Designing a minibinder against an IrrE N-terminal-like domain-containing protein

The starting design is a 74-residue minibinder that lays its β-strands across helices and a loop of the target, an IrrE N-terminal-like domain-containing protein.

Target sequence: MYRPDIKRKQSGAPVLSRKEIDIIGENLVDEFMPEALKTPQEIDIDLFVQDYLGMEQDFQYLSHCGLYLGMTVFNDTDKIPVYNPANNCAEYISAKAHTVIIDNTLLEENQEHRYRFTMGHEASHGYLHKEYFAYDPNQITLFDFMGQAPVPMVQCRIDTKKLEAKQIKTWTDRDWMEWQANALSSAILMPESMVRLIAENFGNLNLPKRLLCYAMIEKVASVFNVSFEAAGYRLKQLGYISGETKLDADVLNMFSYDLIWNY

Starting design: LRLTIEYYSGPNATVVVIYAEDDDGNVTVYFIIIDEDPNGNFKVYVSDRFLKFLREEGLEDLLQELVEEAIRER

Here is the predicted structure of the unmutated complex.
Amino acid sequence: MYRPDIKRKQSGAPVLSRKEIDIIGENLVDEFMPEALKTPQEIDIDLFVQDYLGMEQDFQYLSHCGLYLGMTVFNDTDKIPVYNPANNCAEYISAKAHTVIIDNTLLEENQEHRYRFTMGHEASHGYLHKEYFAYDPNQITLFDFMGQAPVPMVQCRIDTKKLEAKQIKTWTDRDWMEWQANALSSAILMPESMVRLIAENFGNLNLPKRLLCYAMIEKVASVFNVSFEAAGYRLKQLGYISGETKLDADVLNMFSYDLIWNY
Amino acid sequence: LRLTIEYYSGPNATVVVIYAEDDDGNVTVYFIIIDEDPNGNFKVYVSDRFLKFLREEGLEDLLQELVEEAIRER
């Protein structure tokens, strides 16, 4: 498995730029499925997580209302909170370290794009963030003093507005790690070199510039089997859509229609 | 439902733009993207939401017809 030396804070949290995450994503995909870096195509995210990363996959209801989409388990525990819909109650289950748990609502029809991105996000936590969640039995922590175990997992919420609304200078290690998980999931599902290849092949079409933008987003989404929104943000990150400005109103309306229909 | 169709061609690709106007005047835009490789083979890309739209409107044959027209006009 590809394992670069990653600079880390004393907490174990990685220090990574977008550019470094894109390089990591390209090297992971190249080692897993080198043909995906020759011809733009989707990868099997389940095989990538299970067979290449060696992570266990489990499927549970993580909340009563679909608030939590996924979870990464870093340490063995018998205290994973899940919802039992048959009995309308919360309960605990056991899970081993290196398990990704996906919310069962993502297995429903028309959820495949959200499933794939969430799987990549949780697996990216497992790849990047083990050191932050490592239990050290030789250190006494506030949790040890209070008789509490360290937090053995991280949960992915559907509500991403909290991070987007926060000023970057107020970001904690946990905020940065959520950003890193999204960034690496995006880089694995939509490798930079392959997205650039698609985008640059649009140069000779006599389309109005706005329609070219939409067509480019649609092709990236179709090729990599991701949502229109995910493809649009990827193209923005790579500079093919105005990276420093908001998308124009027509592109935002396309996002709104796509989200509405997918619900 | 009113459909307006536009064709845009380049050396290695054609894009078909579909404007779908409903009875309330709302317009949704869809694309068919057709790549041609050097051997003359075609690869067609469409969104799941376009395929869903075609099914819901009973227009499943329209995709094939638009692709054939776009290739014929190259």
């Amino acid at each position: 498995m590809y394992r670069p030396d990653i600079k880390r804070k004393q907490s174990g949290a990685p220090v990574l730029s977008r550019k470094e995450i894109d390089i990591i994503g390209e090297n992971l995909v190249d080692e897993f499925m080198p043909e995906a870096l020759k011809t733009p195509q989707e990868i099997d995210i389940d095989l990538f997580v299970q067979d290449y990363l060696g992570m266990e996959q489990d499927f549970q209801y993580l909340s009563h209302c679909g608030l939590y989409l996924g979870m990464t388990v870093f340490n063995d525990t018998d205290k994973i909170p899940v919802y039992n819909p048959a009995n309308n109650c919360a309960e605990y289950i056991s899970a081993k370290a290196h398990t990704v748990i996906i919310d069962n609502t993502l297995l429903e029809e028309n959820q495949e794009h959200r499933y794939r991105f969430t799987m990549g996000h949780e697996a990216s936590h497992g790849y990047l963030h083990k050191e932050y969640f490592a239990y050290d039995p030789n250190q006494i922590t506030l949790f040890d003093f209070m008789g509490q175990a360290p937090v053995p997992m991280v949960q992915c919420r559907i509500d991403t507005k909290k991070l987007e609304a926060k000023q970057i200078k107020t970001w904690t290690d946990r905020d940065w790690m959520e950003w890193q998980a999204n960034a690496l999931s995006s880089a694995i599902l939509m490798p930079e070199s392959m997205v650039r290849l698609i985008a640059e092949n649009f140069g000779n079409l006599n389309l109005p510039k706005r329609l070219l933008c939409y067509a480019m987003i649609e092709k990236v989404a179709s090729v990599f089997n991701v949502s229109f929104e995910a493809a649009g943000y990827r193209l923005k990150q790579l500079g093919y859509i105005s990276g420093e400005t908001k998308l124009d109103a027509d592109v935002l309306n396309m996002f709104s229609y796509d989200l509405i229909w997918n619900y | 439902l009113r459909l307006t169709i536009e064709y845009y061609s380049g050396p290695n690709a054609t894009v078909v733009v579909i404007y779908a106007e409903d009875d309330d005047g709302n317009v949704t835009v869809y694309f068919i993207i057709i790549d041609e490789d050097p051997n003359g083979n075609f690869k067609v890309y469409v969104s799941d939401r376009f395929l869903k739209f075609l099914r819901e409107e009973g227009l499943e044959d329209l995709l094939q017809e638009l692709v054939e027209e776009a290739i014929r006009e190259r």

Binder residues Y8, P11 and V15 rest on the target loop from N204 to P208. V17, F31, I33 and Y45 cover a helical surface that includes target F202, L211, A215 and V223, while D35 and R49 form salt bridges with target K219 and E218, respectively. Every target residue discussed is numbered above 200, and lower numbers belong to the binder. All structures and binding outcomes here come from computation, and none has been measured.

1. Problem. V29T alters a valine on strand 3 that grazes target L211 and M254. Claim: this mutant is predicted to bind better than the starting design. Agree or disagree? Solution. Disagree; it is predicted to bind worse. No reliable pose emerges, so its contacts are unknown. Threonine is close to valine in shape, which suggests that the polar hydroxyl is the difficulty.

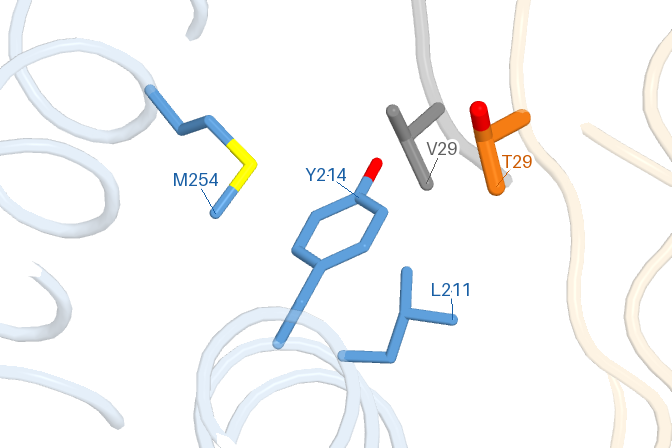
V29T near target L211, Y214 and M254, with the old side chain gray, the new one orange and target residues blue. Only one of the repeated predictions is pictured each time, with dashes for its possible hydrogen bonds; the text counts only contacts that most of the models share.

2. Problem. V29W/F31W replaces the same valine along with its strand neighbor F31, which lies against target L211, Y214, A215 and E218. If these were the only differences from the start, would predicted binding remain the same? Solution. No, it would decrease. The mutant cannot be placed with confidence. Two tryptophans may crowd the target helix, though this pair cannot show which is responsible.

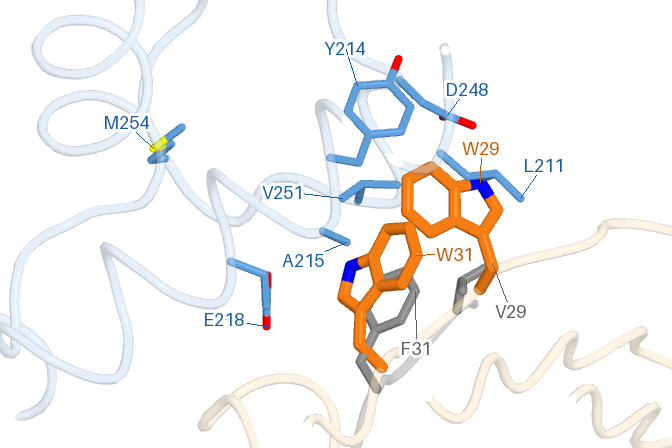
V29W/F31W with target L211, Y214, A215, E218 and M254.

3. Problem. F31W alone enlarges the ring that sits on target L211, Y214, A215 and E218. How does it fare against the start? Solution. It fares far worse in the prediction, again without a dependable pose. The space over A215 probably fits a phenyl ring but not an indole. Why the double mutant suffers less is unexplained.

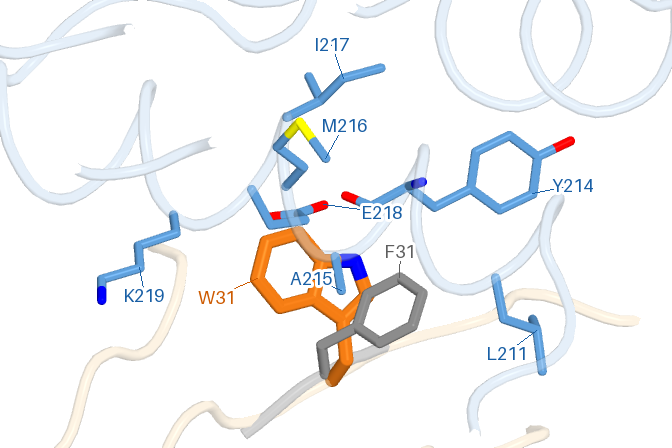
F31W with target L211, Y214, A215 and E218.

4. Problem. D35P puts proline in place of the strand 3 aspartate that pairs with target K219. Say whether this compromises binding. Solution. Yes, predicted binding is severely compromised, and no trustworthy pose is found. Proline cannot make the salt bridge and, lacking a backbone NH, may also disturb the strand.

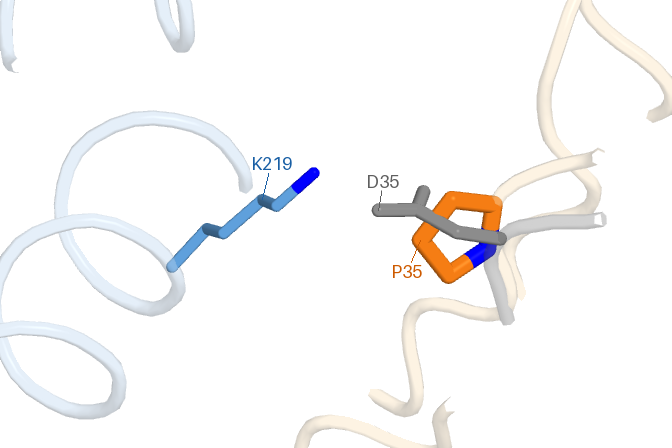
D35P with target K219.

5. Problem. S9R/A13L changes two small residues, on strands 1 and 2, that each brush target L205. Is it predicted to improve on the start? Solution. Yes, and it becomes the best design so far, with both substitutions carried forward. The pose shifts, and L13 nestles against target N201, F202 and L205, while R9 still only brushes L205. Added hydrophobic packing is a plausible reason, although neither substitution is tested alone.

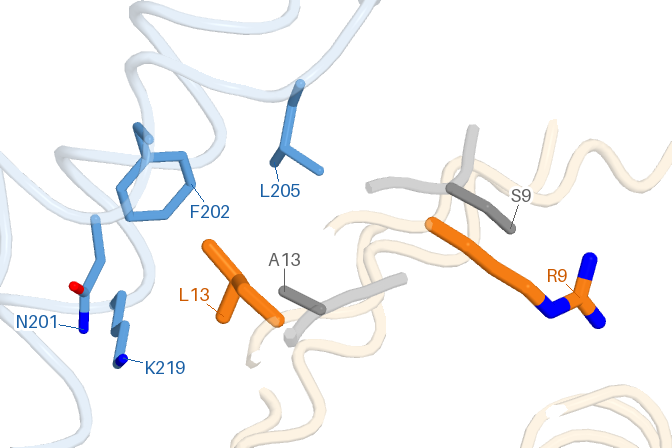
S9R/A13L with target N201, F202, L205 and K219.

6. Problem. P11F replaces a loop proline resting on target N204. If this mutant were made, would it lose grip on the target? Solution. No, its grip is expected to stay about the same, and P11 is kept. Phenylalanine meets the same N204 and finds no new partner, so its extra surface seems to go unused.

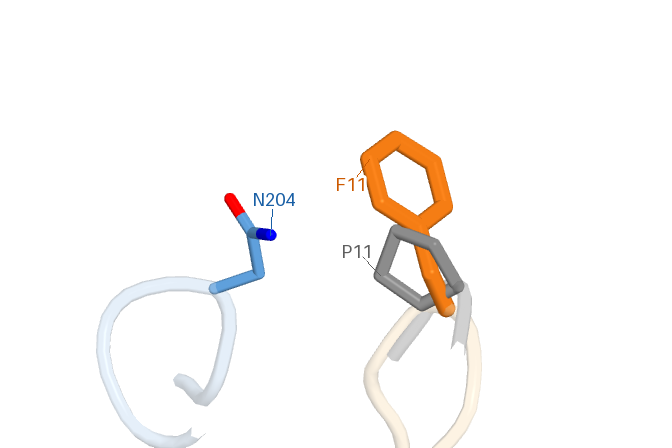
P11F with target N204.

7. Problem. V46S changes a loop valine in slight contact with target S222. Claim: the mutant is a better binder than the best design so far. Agree or disagree? Solution. Disagree; its computed binding is worse. Serine only skims target E218 and S222, and such faint contacts do not explain the loss. Valine may help support the binder's own loop.

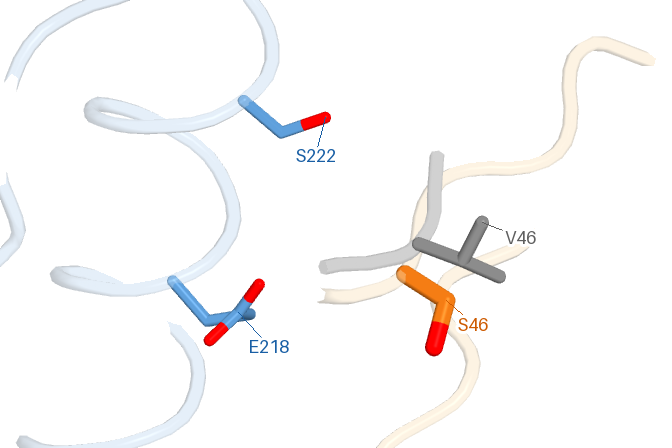
V46S with target E218 and S222.

8. Problem. F31R puts arginine where phenylalanine meets target L211, Y214, A215 and E218. With this as the only difference from the best design so far, would binding remain the same? Solution. No, it is predicted to fall sharply, and the pose becomes uncertain. Although E218 offers an opposite charge, the site is largely nonpolar. Taken with F31W, this suggests a need for a hydrophobic side chain of limited size.

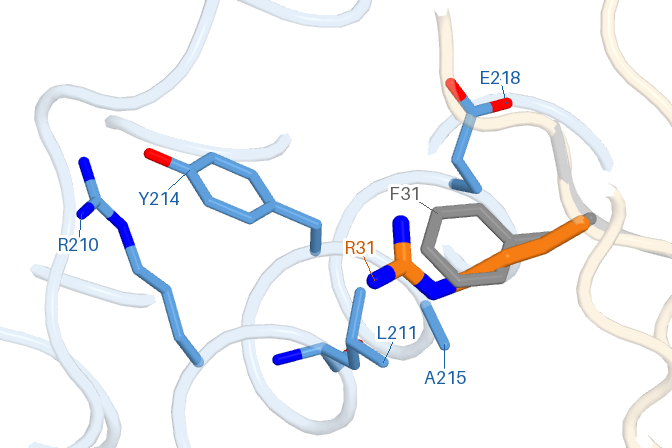
F31R with target R210, L211, Y214, A215 and E218.

9. Problem. R9Y/V67I changes R9, which lightly touches target L205, and V67 on helix 2, which has no lasting target contact. Briefly, how does it compare with the best design so far? Solution. It is predicted to fare about equally, and neither substitution is kept. Y9 only grazes target N204 and L205, and I67 gains no steady partner. Both positions appear peripheral to the interface.

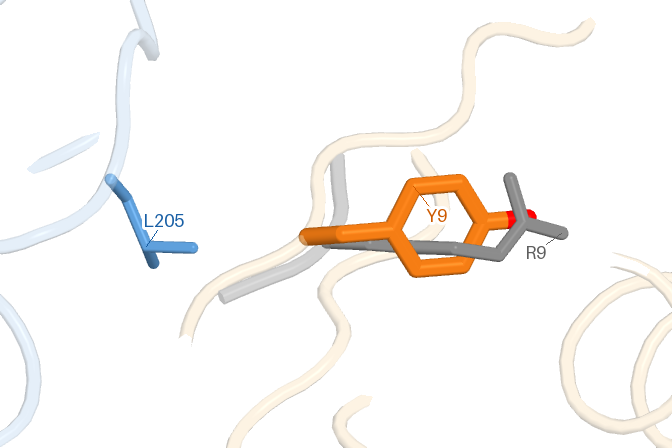
R9Y with target L205.

10. Problem. Y19L replaces a strand 2 tyrosine that just reaches target L211. Does this compromise binding? Solution. It does not; it strengthens predicted binding and is carried forward. In a shifted pose, L19 packs against target Y257, I260 and W261. Binder V29 now presses on L211 and forms a backbone hydrogen bond with L252, which binder R49 also contacts. The smaller, nonpolar leucine probably lets the target's hydrophobic C-terminal segment settle against the sheet.

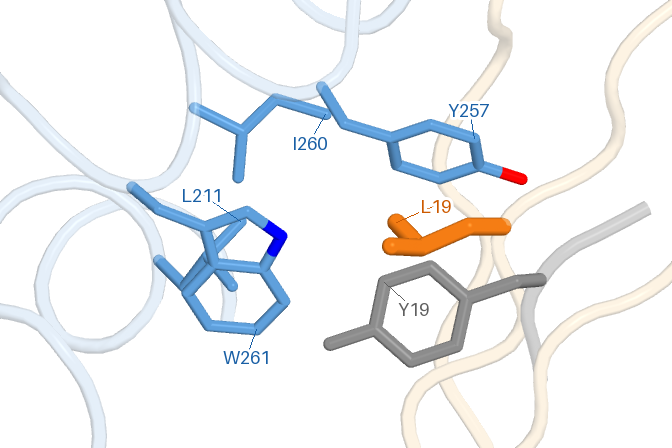
Y19L with target L211, Y257, I260 and W261.

11. Problem. D35A trims the aspartate that forms a salt bridge with target K219. Is the mutant predicted to be an improvement on the best design so far? Solution. No, it is a large step backward. Alanine hardly reaches K219. Binder V29 also loses its L211 packing and its hydrogen bond to L252, and R49 comes off L252. Since alanine and proline both do badly here, the missing negative charge is the likeliest shared cause.

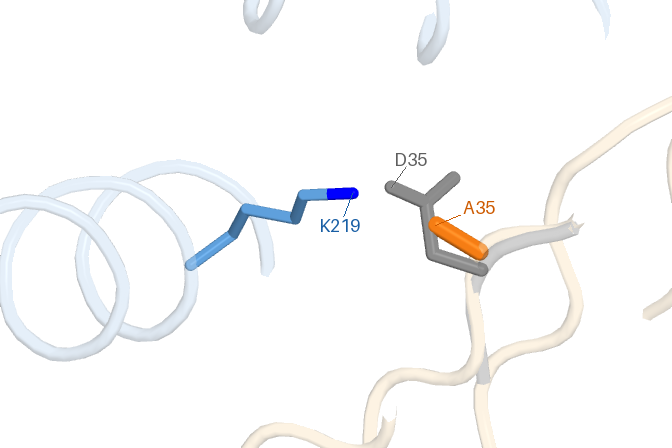
D35A with target K219.

12. Problem. G10M adds a side chain to a loop glycine that brushes target L205. Would the binder lose grip? Solution. Yes, its modelled grip loosens greatly. M10 does pack against target N204 and L205, and binder Y8 gains L205, but the pose shifts: Y8 leaves P208, P11 leaves N204 and L13 leaves L205. Methionine seems to displace its neighbors, and the loop may also need glycine's backbone freedom.

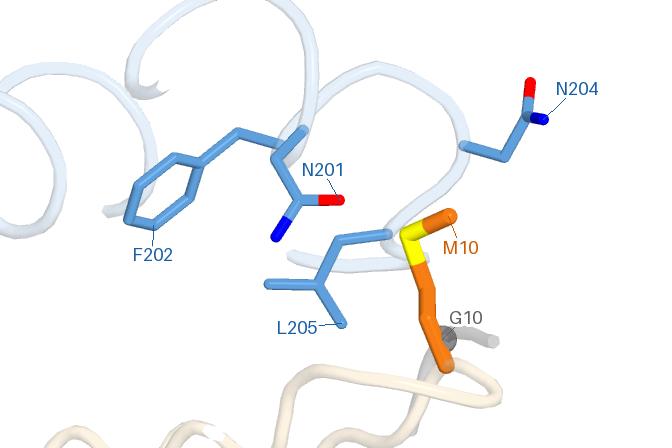
G10M with target N201, F202, N204 and L205.

13. Problem. E21M/V29W changes E21 on strand 2, which leans on target Y257, and V29, which meets L211 and bonds to the L252 backbone. Claim: this mutant outdoes the best design so far. Agree or disagree? Solution. Disagree; it is predicted to bind far worse. M21 has no steady contact, and W29 keeps L211 but loses the backbone bond. As the pose moves, binder L19 loses I260, and R49 loses L252 and N253. Tryptophan may push the target's C-terminal segment away, but either substitution could contribute.

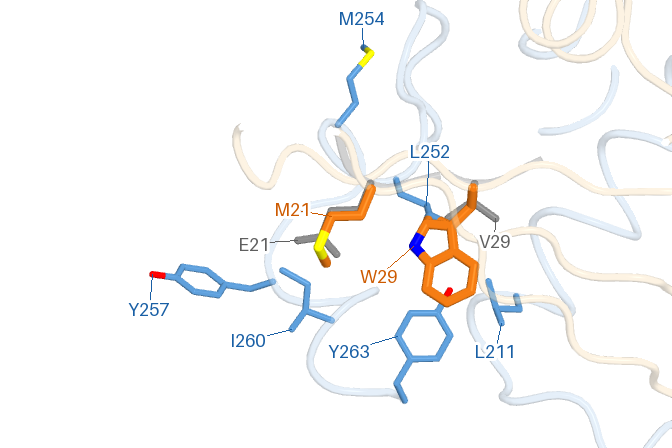
E21M/V29W with target L211, L252, M254, Y257 and I260.

14. Problem. R2K/R49K swaps two arginines for lysines. R2 on strand 1 grazes target Y257, while R49 on helix 1 now lies against L252 and hydrogen-bonds to N253. With no other difference, would binding remain the same? Solution. No, it is expected to decrease. K2 holds no contact, and K49 only skims target D250. Charge is preserved, so arginine's reach or hydrogen bonding probably matters at one or both positions.

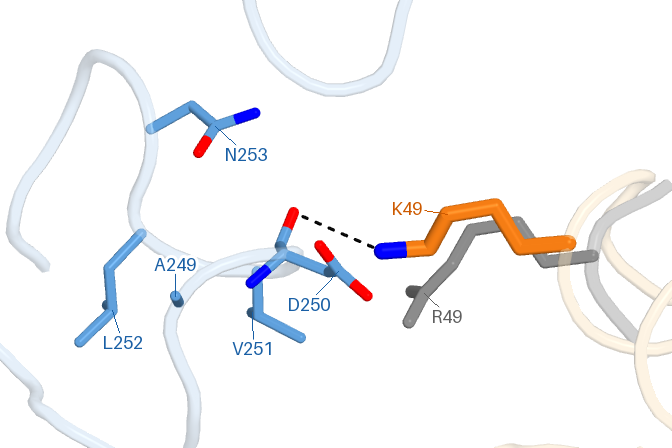
R49K with target D250, L252 and N253.

15. Problem. V27M/R49P changes V27 on strand 3, which rests on target S256 and Y257, and R49, the partner of L252 and N253. How does it fare beside the best design so far? Solution. Its predicted binding is far worse. Neither new residue keeps a steady contact, and the pose shifts. Binder L19 loses I260, V29 its bond to L252, and F31 its packing with E218. Proline may distort helix 1 and methionine may fit poorly, but their effects cannot be separated.

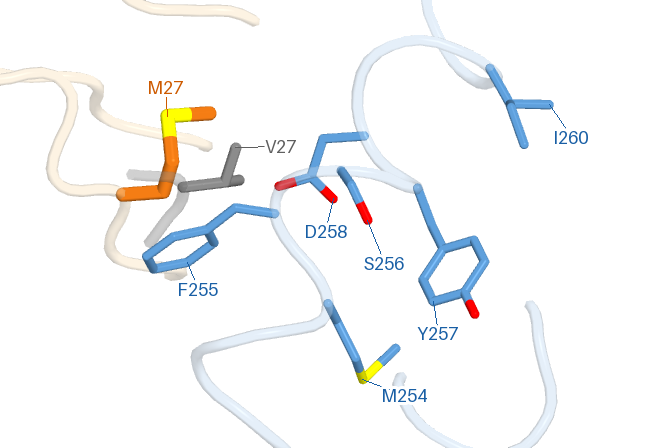
V27M with target F255, S256 and Y257.

16. Problem. V29N puts asparagine in place of the valine that contacts target L211 and bonds to the L252 backbone. Say whether binding is compromised. Solution. Yes, heavily so in the prediction. N29 scarcely reaches L211, the backbone bond disappears and the pose moves, parting binder L19 from I260 and R49 from L252 and N253. As with threonine, a polar group seems unsuited to this spot, where a compact nonpolar side chain may keep the two backbones aligned.

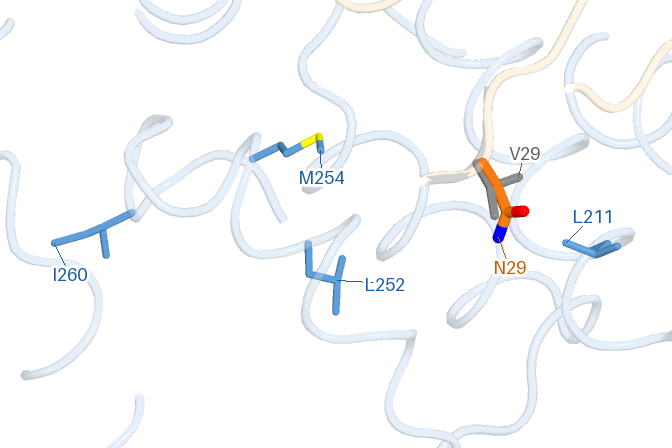
V29N with target L211, L252, M254 and I260.

17. Problem. I33F places a ring on strand 3, where isoleucine now lies against target E218 and K219. Is it predicted to improve on the best design so far? Solution. Yes, it is an improvement and is kept. F33 retains both contacts and adds target F202 and A215. Elsewhere, binder E6 gains W261, while R49 gives up its hydrogen bond to N253. The larger ring probably fills hydrophobic space that isoleucine leaves open in this pose.

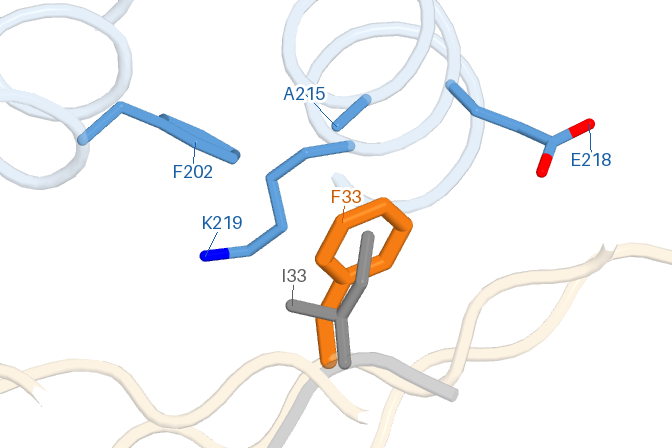
I33F with target F202, A215, E218 and K219.

18. Problem. R49V replaces the helix 1 arginine, which now forms a salt bridge with target E218 and rests on L252. Would this mutant lose grip? Solution. Yes, its predicted grip loosens, so R49 stays. Valine makes no lasting contact, and in the altered pose binder E6 loses W261 and L19 loses Y257 and I260. In line with the lysine and proline mutants, arginine's long, charged side chain appears to help hold the target's C-terminal segment in place.

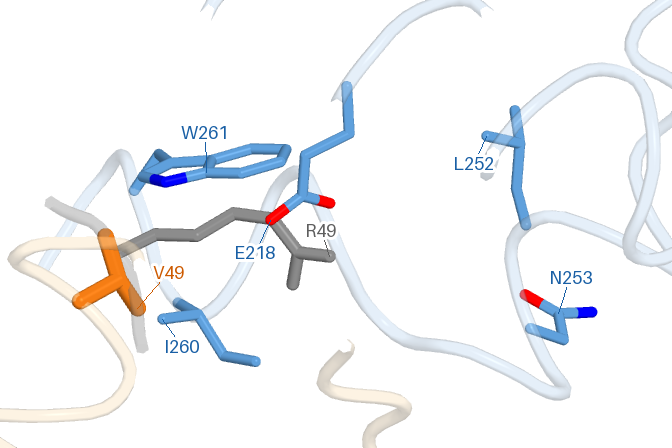
R49V with target E218, L252, N253, I260 and W261.

The best design overall is S9R/A13L/Y19L/I33F. It is predicted to bind far better than the start, and its interface is modelled with confidence.

Final sequence: LRLTIEYYRGPNLTVVVILAEDDDGNVTVYFIFIDEDPNGNFKVYVSDRFLKFLREEGLEDLLQELVEEAIRER

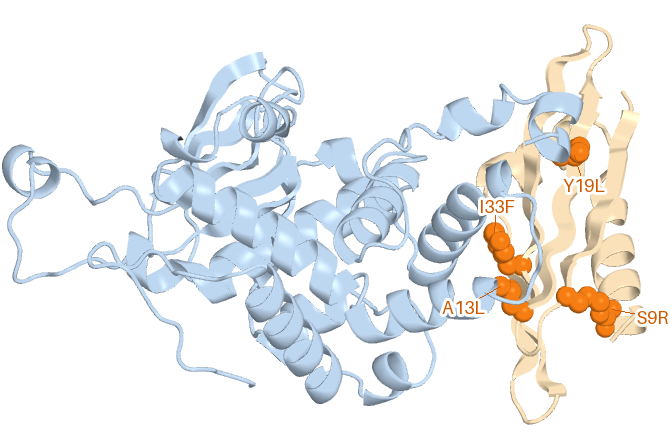
The final complex, with the target pale blue, the binder pale orange and the side chains that differ from the start as orange spheres.

The predictions favor a sheet whose hydrophobic side chains are closely sized to three parts of the target. On the helical surface around target A215, they favor phenylalanine at binder positions 31 and 33, with Y45 alongside. Near target F202 and the following loop, they favor L13, introduced together with R9, while Y8 covers the loop and position 10 stays glycine. At the target's C-terminal segment, they favor leucine at 19 against Y257, I260 and W261, and valines at 27 and 29, whose backbones bond to F255 and L252. Two charged binder residues complete the interface: D35 for target K219 and R49 for target E218.

The predictions argue against tryptophan or arginine at 31, polar residues and probably bulky ones at 29, methionine at 10, serine at 46, and the loss of either D35 or R49. Positions 9, 11 and 67 tolerate the substitutions tried, with no predicted gain from an aromatic ring at 9 or 11.